The nanobody covers a mixed surface on a nuclear transport factor 2 family protein from Sinimarinibacterium flocculans, made up of one side of a short helix, several strands and the loops beside them. The surface is largely nonpolar, with charged side chains interspersed. All structures and binding outcomes described here are computed predictions, not measurements.

Target sequence: MKAIDCAEIERQCSQLVAKFALYVDHRRYADVLALFTSDGSFSRPGLSVSGRQQMSAWLDSRPGNWVTCHFCGPTVFETMDAGEARAVTCVTVYQGEESAGSIPRLELPAALVEYQDVFRRTDDGWRIASRNVKPIMAKGAS

Starting nanobody sequence: QVQLQESGGGLVQAGGSLRLSCAASGNIFGLIDLGWYRQAPGKEREFVAAIASFGLTNYADSVKGRFTISRDNAKNTVYLQMNSLKPEDTAVYYCASGFWLYWGQGTQVTVSS

Residues are numbered sequentially along each chain, not by an antibody scheme. In the starting model, the binder's CDR1 places Phe29 against target Trp66, Gln95, Gly96 and Glu97, and Ile32 against Trp66, while Asp33 forms a salt bridge with target Arg44. In CDR2, Ala50 rests on target Gly46, Phe54 on Leu47, Ala57, Trp58 and Ser61, and Leu56 on Gln54. In CDR3, Phe99 meets target Arg44, Val113 and Val133, and Leu101 meets Ala138.

Each variant is made from, and compared with, the incumbent, meaning the best design up to that point. Every change is in the binder.

## Variant 1: A52Y

The A52Y variant is predicted to engage the target far less strongly than the incumbent does. Binder Ala52, in CDR2, only grazes target Leu47, and with tyrosine there the model finds no reliable binding arrangement. A light contact need not mean spare room: the site probably cannot hold a large aromatic ring. The starting design remains the incumbent.

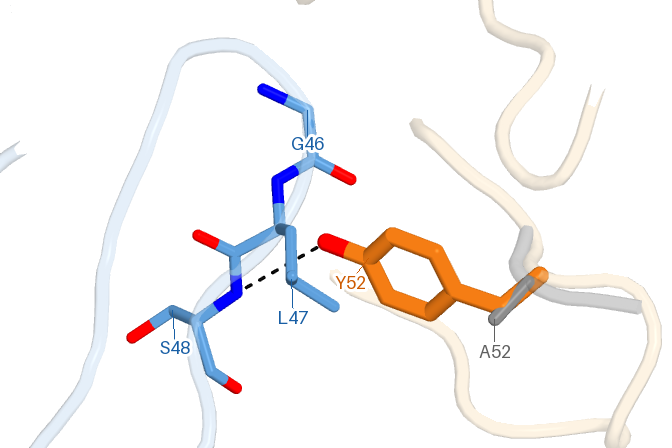
A52Y beside target Gly46, Leu47 and Ser48, with the old side chain gray, the new one orange and target residues blue. Only one of the repeated predictions is pictured each time, with dashes for its possible hydrogen bonds; some don't hold up in repeat predictions, and the text doesn't count them.

## Variant 2: D33Y, F54L and G98Y

The sequence containing D33Y, F54L and G98Y is predicted to bind much more loosely and is set aside. It yields no dependable model of the complex. Tyrosine at binder position 33 cannot supply the negative charge that pairs with target Arg44, and leucine at 54 removes the ring lying against the target helix. Tyrosine at 98 adds bulk in CDR3 where glycine just brushes target Pro45. Any of these could be responsible.

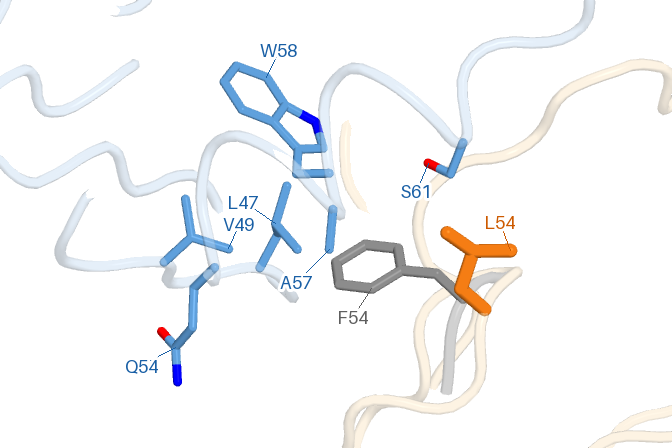
F54L, with the variant laid onto the earlier design's pose, among target Leu47, Ala57, Trp58 and Ser61.

## Variant 3: F54I

Given F54I alone, predicted binding drops sharply, and the incumbent stands. Binder Phe54 spans target Leu47 on a strand and Ala57, Trp58 and Ser61 on the helix, whereas the isoleucine variant cannot be placed with confidence. Isoleucine is also hydrophobic, but it is shorter and branches close to the backbone. The pocket appears to need the reach and flat face of a ring.

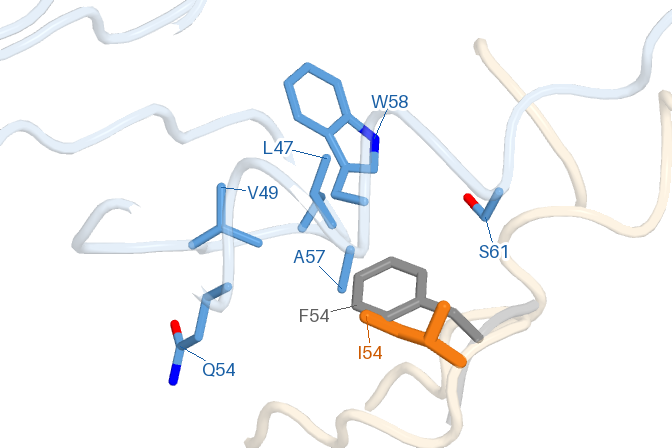
F54I in the site formed by target Leu47, Val49, Gln54, Ala57, Trp58 and Ser61.

## Variant 4: F29Y, A50L and S53A

With F29Y, A50L and S53A, the modelled interaction loses much of its strength against the incumbent, and none of the changes is kept. No trustworthy pose emerges. F29Y adds a hydroxyl to the ring that lies on target Trp66 and the Gln95 to Glu97 stretch. A50L enlarges a side chain already touching target Gly46, and S53A removes a hydroxyl from a residue that skims target Ser61. Crowding at Gly46 is plausible, but this variant does not isolate it.

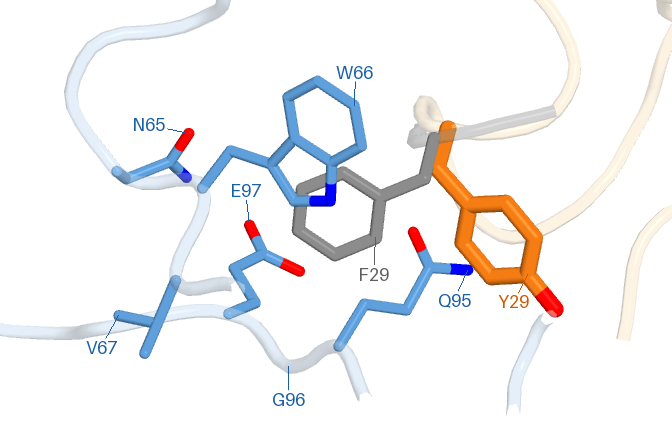
F29Y, with the variant laid onto the earlier design's pose, near target Trp66, Gln95, Gly96 and Glu97.

## Variant 5: A50N

When A50N is introduced into the incumbent, predicted binding declines steeply, so alanine stays. The methyl group of binder Ala50 sits on target Gly46, and with asparagine the model no longer settles on a pose. Because glycine has no side chain, this contact is made directly with the target backbone. A larger, polar amide probably lacks the space, or the hydrogen-bond partners, that it would need there.

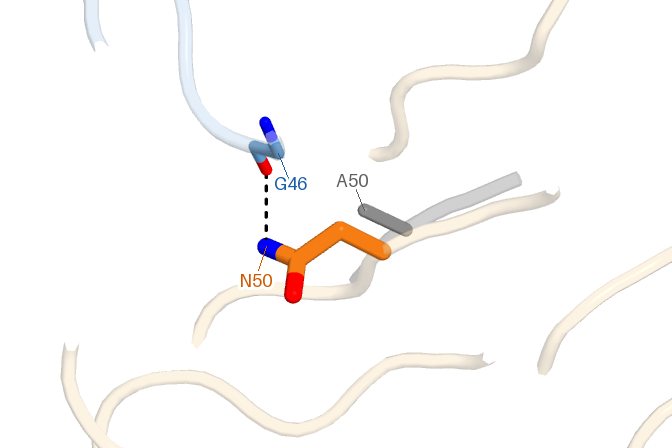
A50N opposite target Gly46.

## Variant 6: F54S

In predicted binding, the F54S variant is severely impaired and is not carried forward. Serine replaces the binder ring that covers target Leu47, Ala57, Trp58 and Ser61 with a small polar group, and no convincing complex results. Together with F54I, this suggests that the pocket is a main anchor and needs a large nonpolar occupant.

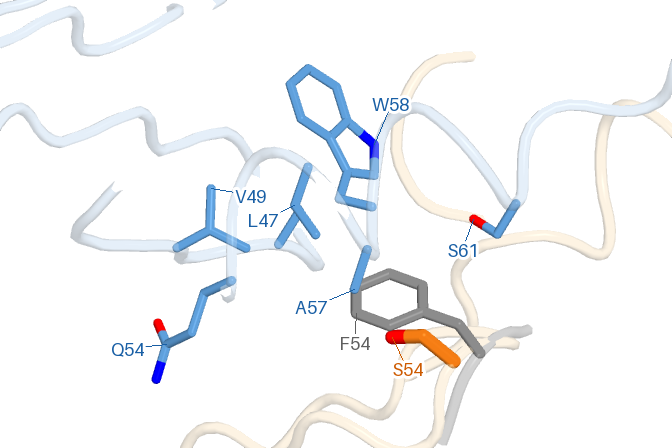
F54S facing target Leu47, Ala57, Trp58 and Ser61.

## Variant 7: L56Y

The L56Y variant is expected to engage the target far more weakly than the incumbent, which is retained. Binder Leu56 lies against Gln54 of the target helix, and the tyrosine variant has no well-defined placement. A longer, rigid side chain may fit poorly here and disturb the seating of CDR2, including nearby Phe54.

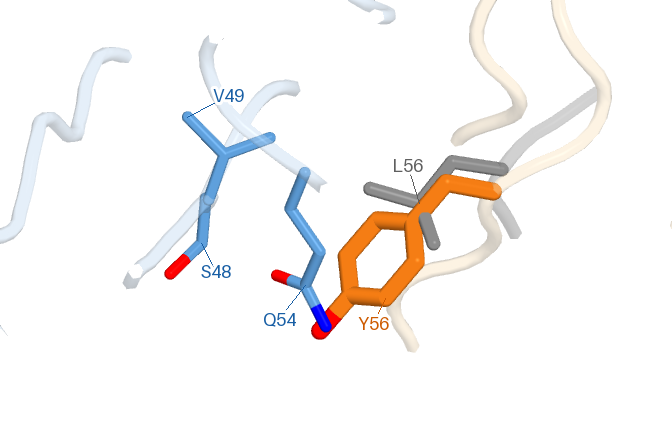
L56Y near target Ser48, Val49 and Gln54.

## Variant 8: L56I

The sequence containing L56I is predicted to bind more loosely, although the loss is smaller than with tyrosine. Binder Ile56 touches target Gln54 just as leucine does, so the contacts do not explain the difference. The two side chains are the same size but branch at different points, which suggests that shape matters as well as bulk. Leu56 stays.

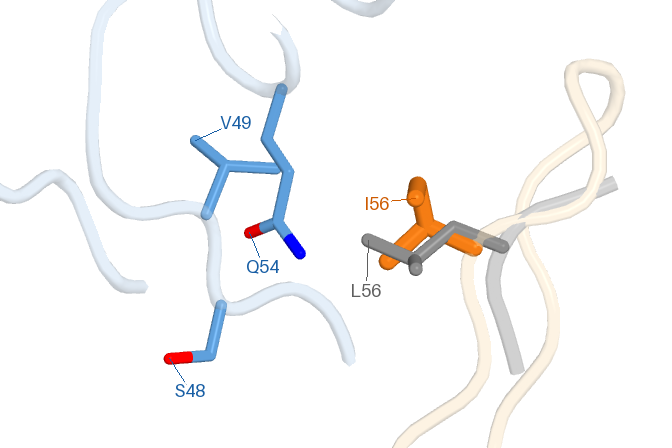
L56I alongside target Ser48, Val49 and Gln54.

## Variant 9: L31I, G98S and L101G

Given L31I, G98S and L101G, predicted binding rises, and this variant becomes the incumbent. Binder position 31, in CDR1, has no lasting contact with the target as either leucine or isoleucine. Ser98 grazes target Pro45 much as glycine does.

The visible difference is at position 101, where the side-chain contact between leucine and target Ala138 gives way to a backbone-to-backbone hydrogen bond between Gly101 and target Ala141. Glycine's small size and flexibility may let CDR3 lie close to the target's C-terminal tail. Since the changes arrive together, none can be credited individually.

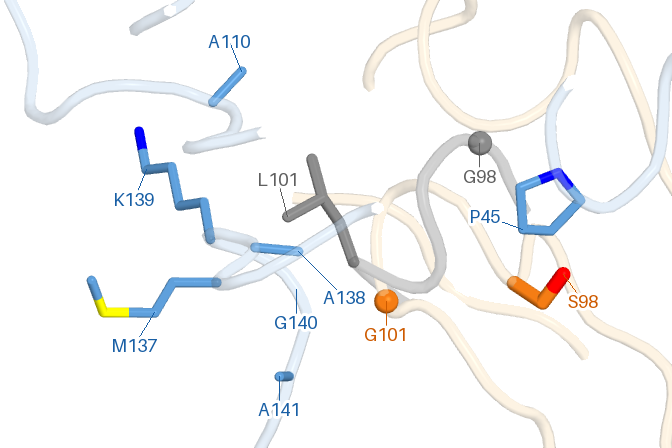
L101G and G98S with target Pro45, Ala110 and the segment from Met137 to Ala141.

## Variant 10: F99M

The interaction made by the F99M variant is predicted to gain strength over the incumbent, and the change is adopted. In the incumbent, binder Phe99 lies against target Arg44, Val113, Val133 and Pro135. Methionine keeps Arg44, Val133 and Pro135 but exchanges Val113 for Pro45. Its flexible, unbranched chain may follow this uneven, mostly nonpolar surface more closely than a rigid ring can.

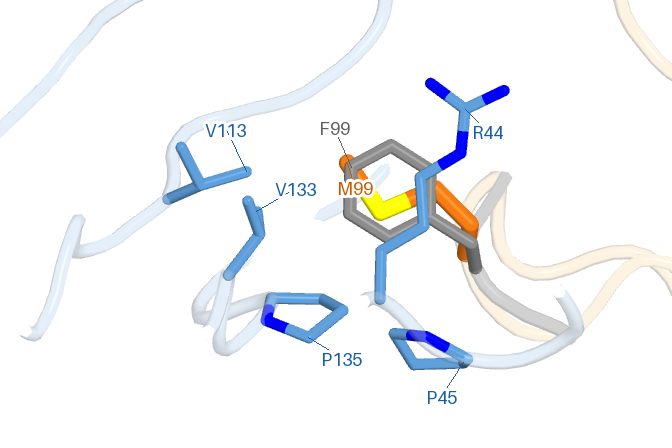
F99M among target Arg44, Pro45, Val113, Val133 and Pro135.

## Variant 11: F54W

When F54W is introduced into the incumbent, computed binding declines, so phenylalanine is retained. Binder Trp54 keeps the contacts with target Leu47, Ala57, Trp58 and Ser61 and also reaches Val49. Elsewhere, binder Ile32 loses contact with target Trp66. The larger ring may fit only by shifting the binder slightly. An aromatic side chain preserves a pose that isoleucine and serine do not, but extra contact here brings no predicted benefit.

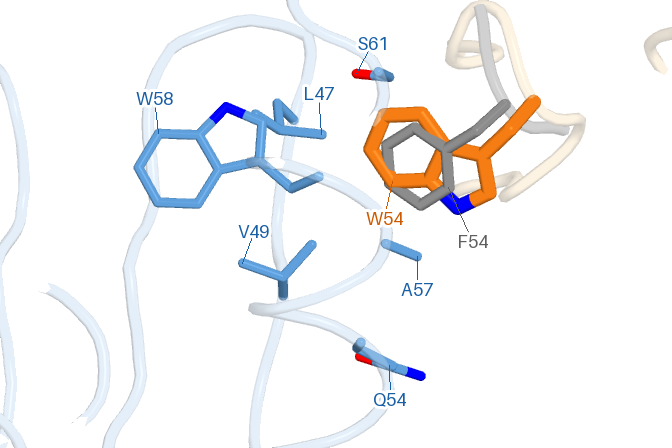
F54W surrounded by target Leu47, Val49, Gln54, Ala57, Trp58 and Ser61.

## Variant 12: D33E

In predicted binding, the D33E variant is improved, and it takes over as the incumbent. Binder Glu33 maintains the salt bridge to target Arg44 and adds packing against Gly46 and Leu47. The additional methylene group plausibly lets it lie along the target while keeping its charge paired.

The surrounding contacts also rearrange. Binder Ile32 moves from target Trp66 to Arg62, Phe29 lets go of target Gln95, and Met99 lets go of target Pro45. Those lost contacts therefore appear dispensable, and the separation of Ile32 from Trp66 may not by itself explain the F54W result.

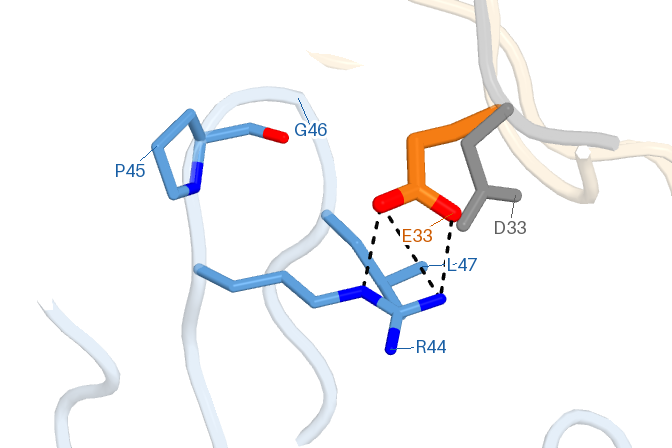
D33E next to target Arg44, Pro45, Gly46 and Leu47.

## Variant 13: S53F

The S53F variant is predicted to engage the target much less strongly than the incumbent and is discarded. Binder Ser53 lightly touches target Ser61, while phenylalanine makes no persistent contact at all. So small a difference in contacts does not account for so large a loss. One possibility is that the bulky ring alters the CDR2 turn that presents Phe54.

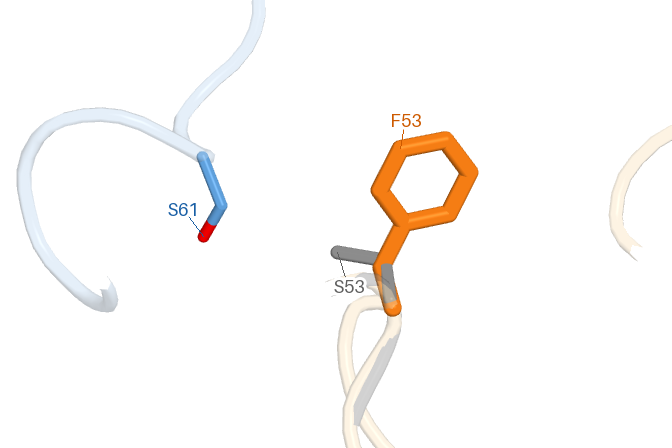
S53F near target Ser61.

## Variant 14: G101P

The sequence containing G101P is predicted to bind far more loosely, and glycine stays. Binder Pro101 packs against target Ala138 and Ala141, and Ser98 presses closer to target Pro45. However, the backbone hydrogen bond from position 101 to Ala141 disappears, as does one between binder Trp100 and target Gly140. Binder Ile32 also leaves target Arg62.

Proline has no amide hydrogen and restricts the backbone, so it probably prevents CDR3 from pairing with the tail. The added packing does not appear to compensate.

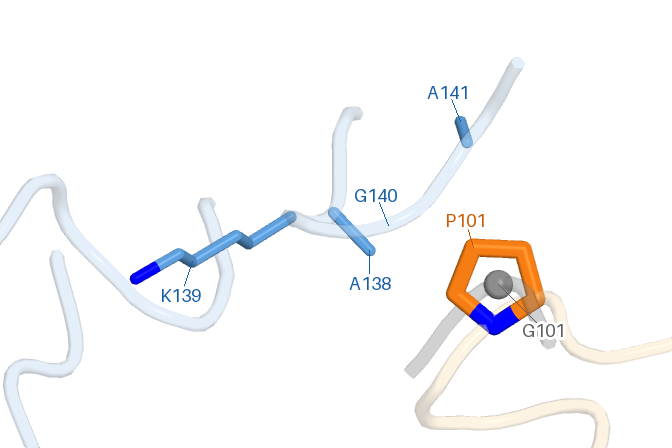
G101P beside target Ala138, Lys139, Gly140 and Ala141.

## Variant 15: F29V, A50S and F54W

Given F29V, A50S and F54W, predicted binding drops sharply, and the incumbent is unchanged. Binder Val29 makes no stable contact, whereas phenylalanine lies on target Trp66, Gly96 and Glu97. Ser50 still rests on target Gly46 and adds a hydrogen bond to its backbone. Trp54 touches only target Ser61, giving up the contacts that the incumbent's Phe54 makes with Leu47, Val49, Ala57 and Trp58. Binder Leu56 separates from target Val49 and Gln54.

Much of CDR2 thus seems to have slipped from its site despite the new hydrogen bond. F54W alone kept the pocket filled in an earlier background, so the slip may involve the accompanying changes, but their effects cannot be separated.

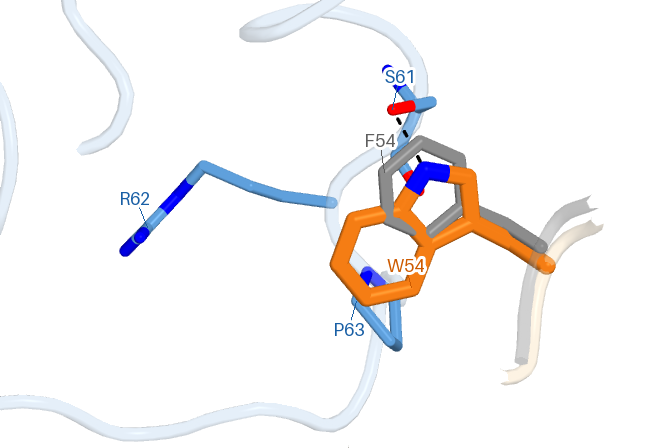
F54W, with the old binder laid onto the new pose, near target Ser61, Arg62 and Pro63.

## The resulting design

The best design overall is variant 12, which carries L31I, D33E, G98S, F99M and L101G. It is predicted to bind far better than the starting nanobody, and its interface is modelled with confidence.

Final nanobody sequence: QVQLQESGGGLVQAGGSLRLSCAASGNIFGIIELGWYRQAPGKEREFVAAIASFGLTNYADSVKGRFTISRDNAKNTVYLQMNSLKPEDTAVYYCASSMWGYWGQGTQVTVSS

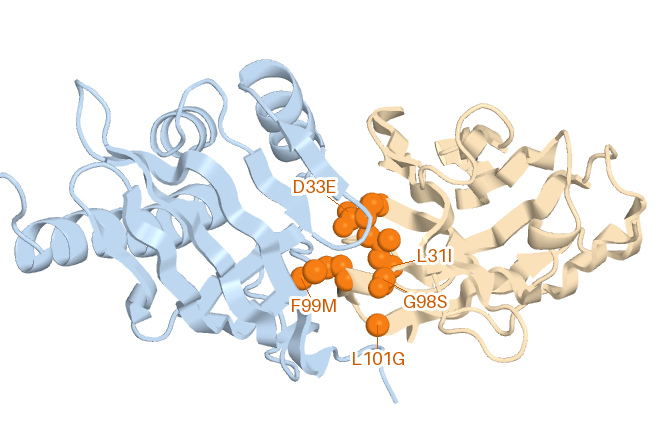
The whole final complex, with the target pale blue, the binder pale orange and the side chains that differ from the start as orange spheres.

## What the predictions favor on this target

The predictions favor phenylalanine at binder position 54, in the pocket formed by target Leu47, Val49, Ala57, Trp58 and Ser61. Around it they favor keeping Ala50 on target Gly46, small residues at 52 and 53, and Leu56 against target Val49 and Gln54. In CDR1, they prefer glutamate to aspartate at 33, where it pairs with target Arg44 and lies along Gly46 and Leu47. Phe29 remains on target Trp66, Gly96 and Glu97, although it is never changed in isolation.

In CDR3, the preference is for flexible, nonpolar methionine at 99, against target Arg44 and Val133, and for a backbone able to hydrogen-bond with the target's tail. Gly101 bonds to target Ala141 and Trp100 to Gly140, against which Tyr102 also rests. The Trp100 ring covers target Trp66, Val93, Ala110 and Ala111, though no variant tests its contribution.

The predictions disfavor added bulk in CDR2, smaller or larger replacements for Phe54, isoleucine at 56 and proline at 101. On this surface they appear to reward a close fit, a paired charge and backbone hydrogen bonds to the tail more than larger side chains.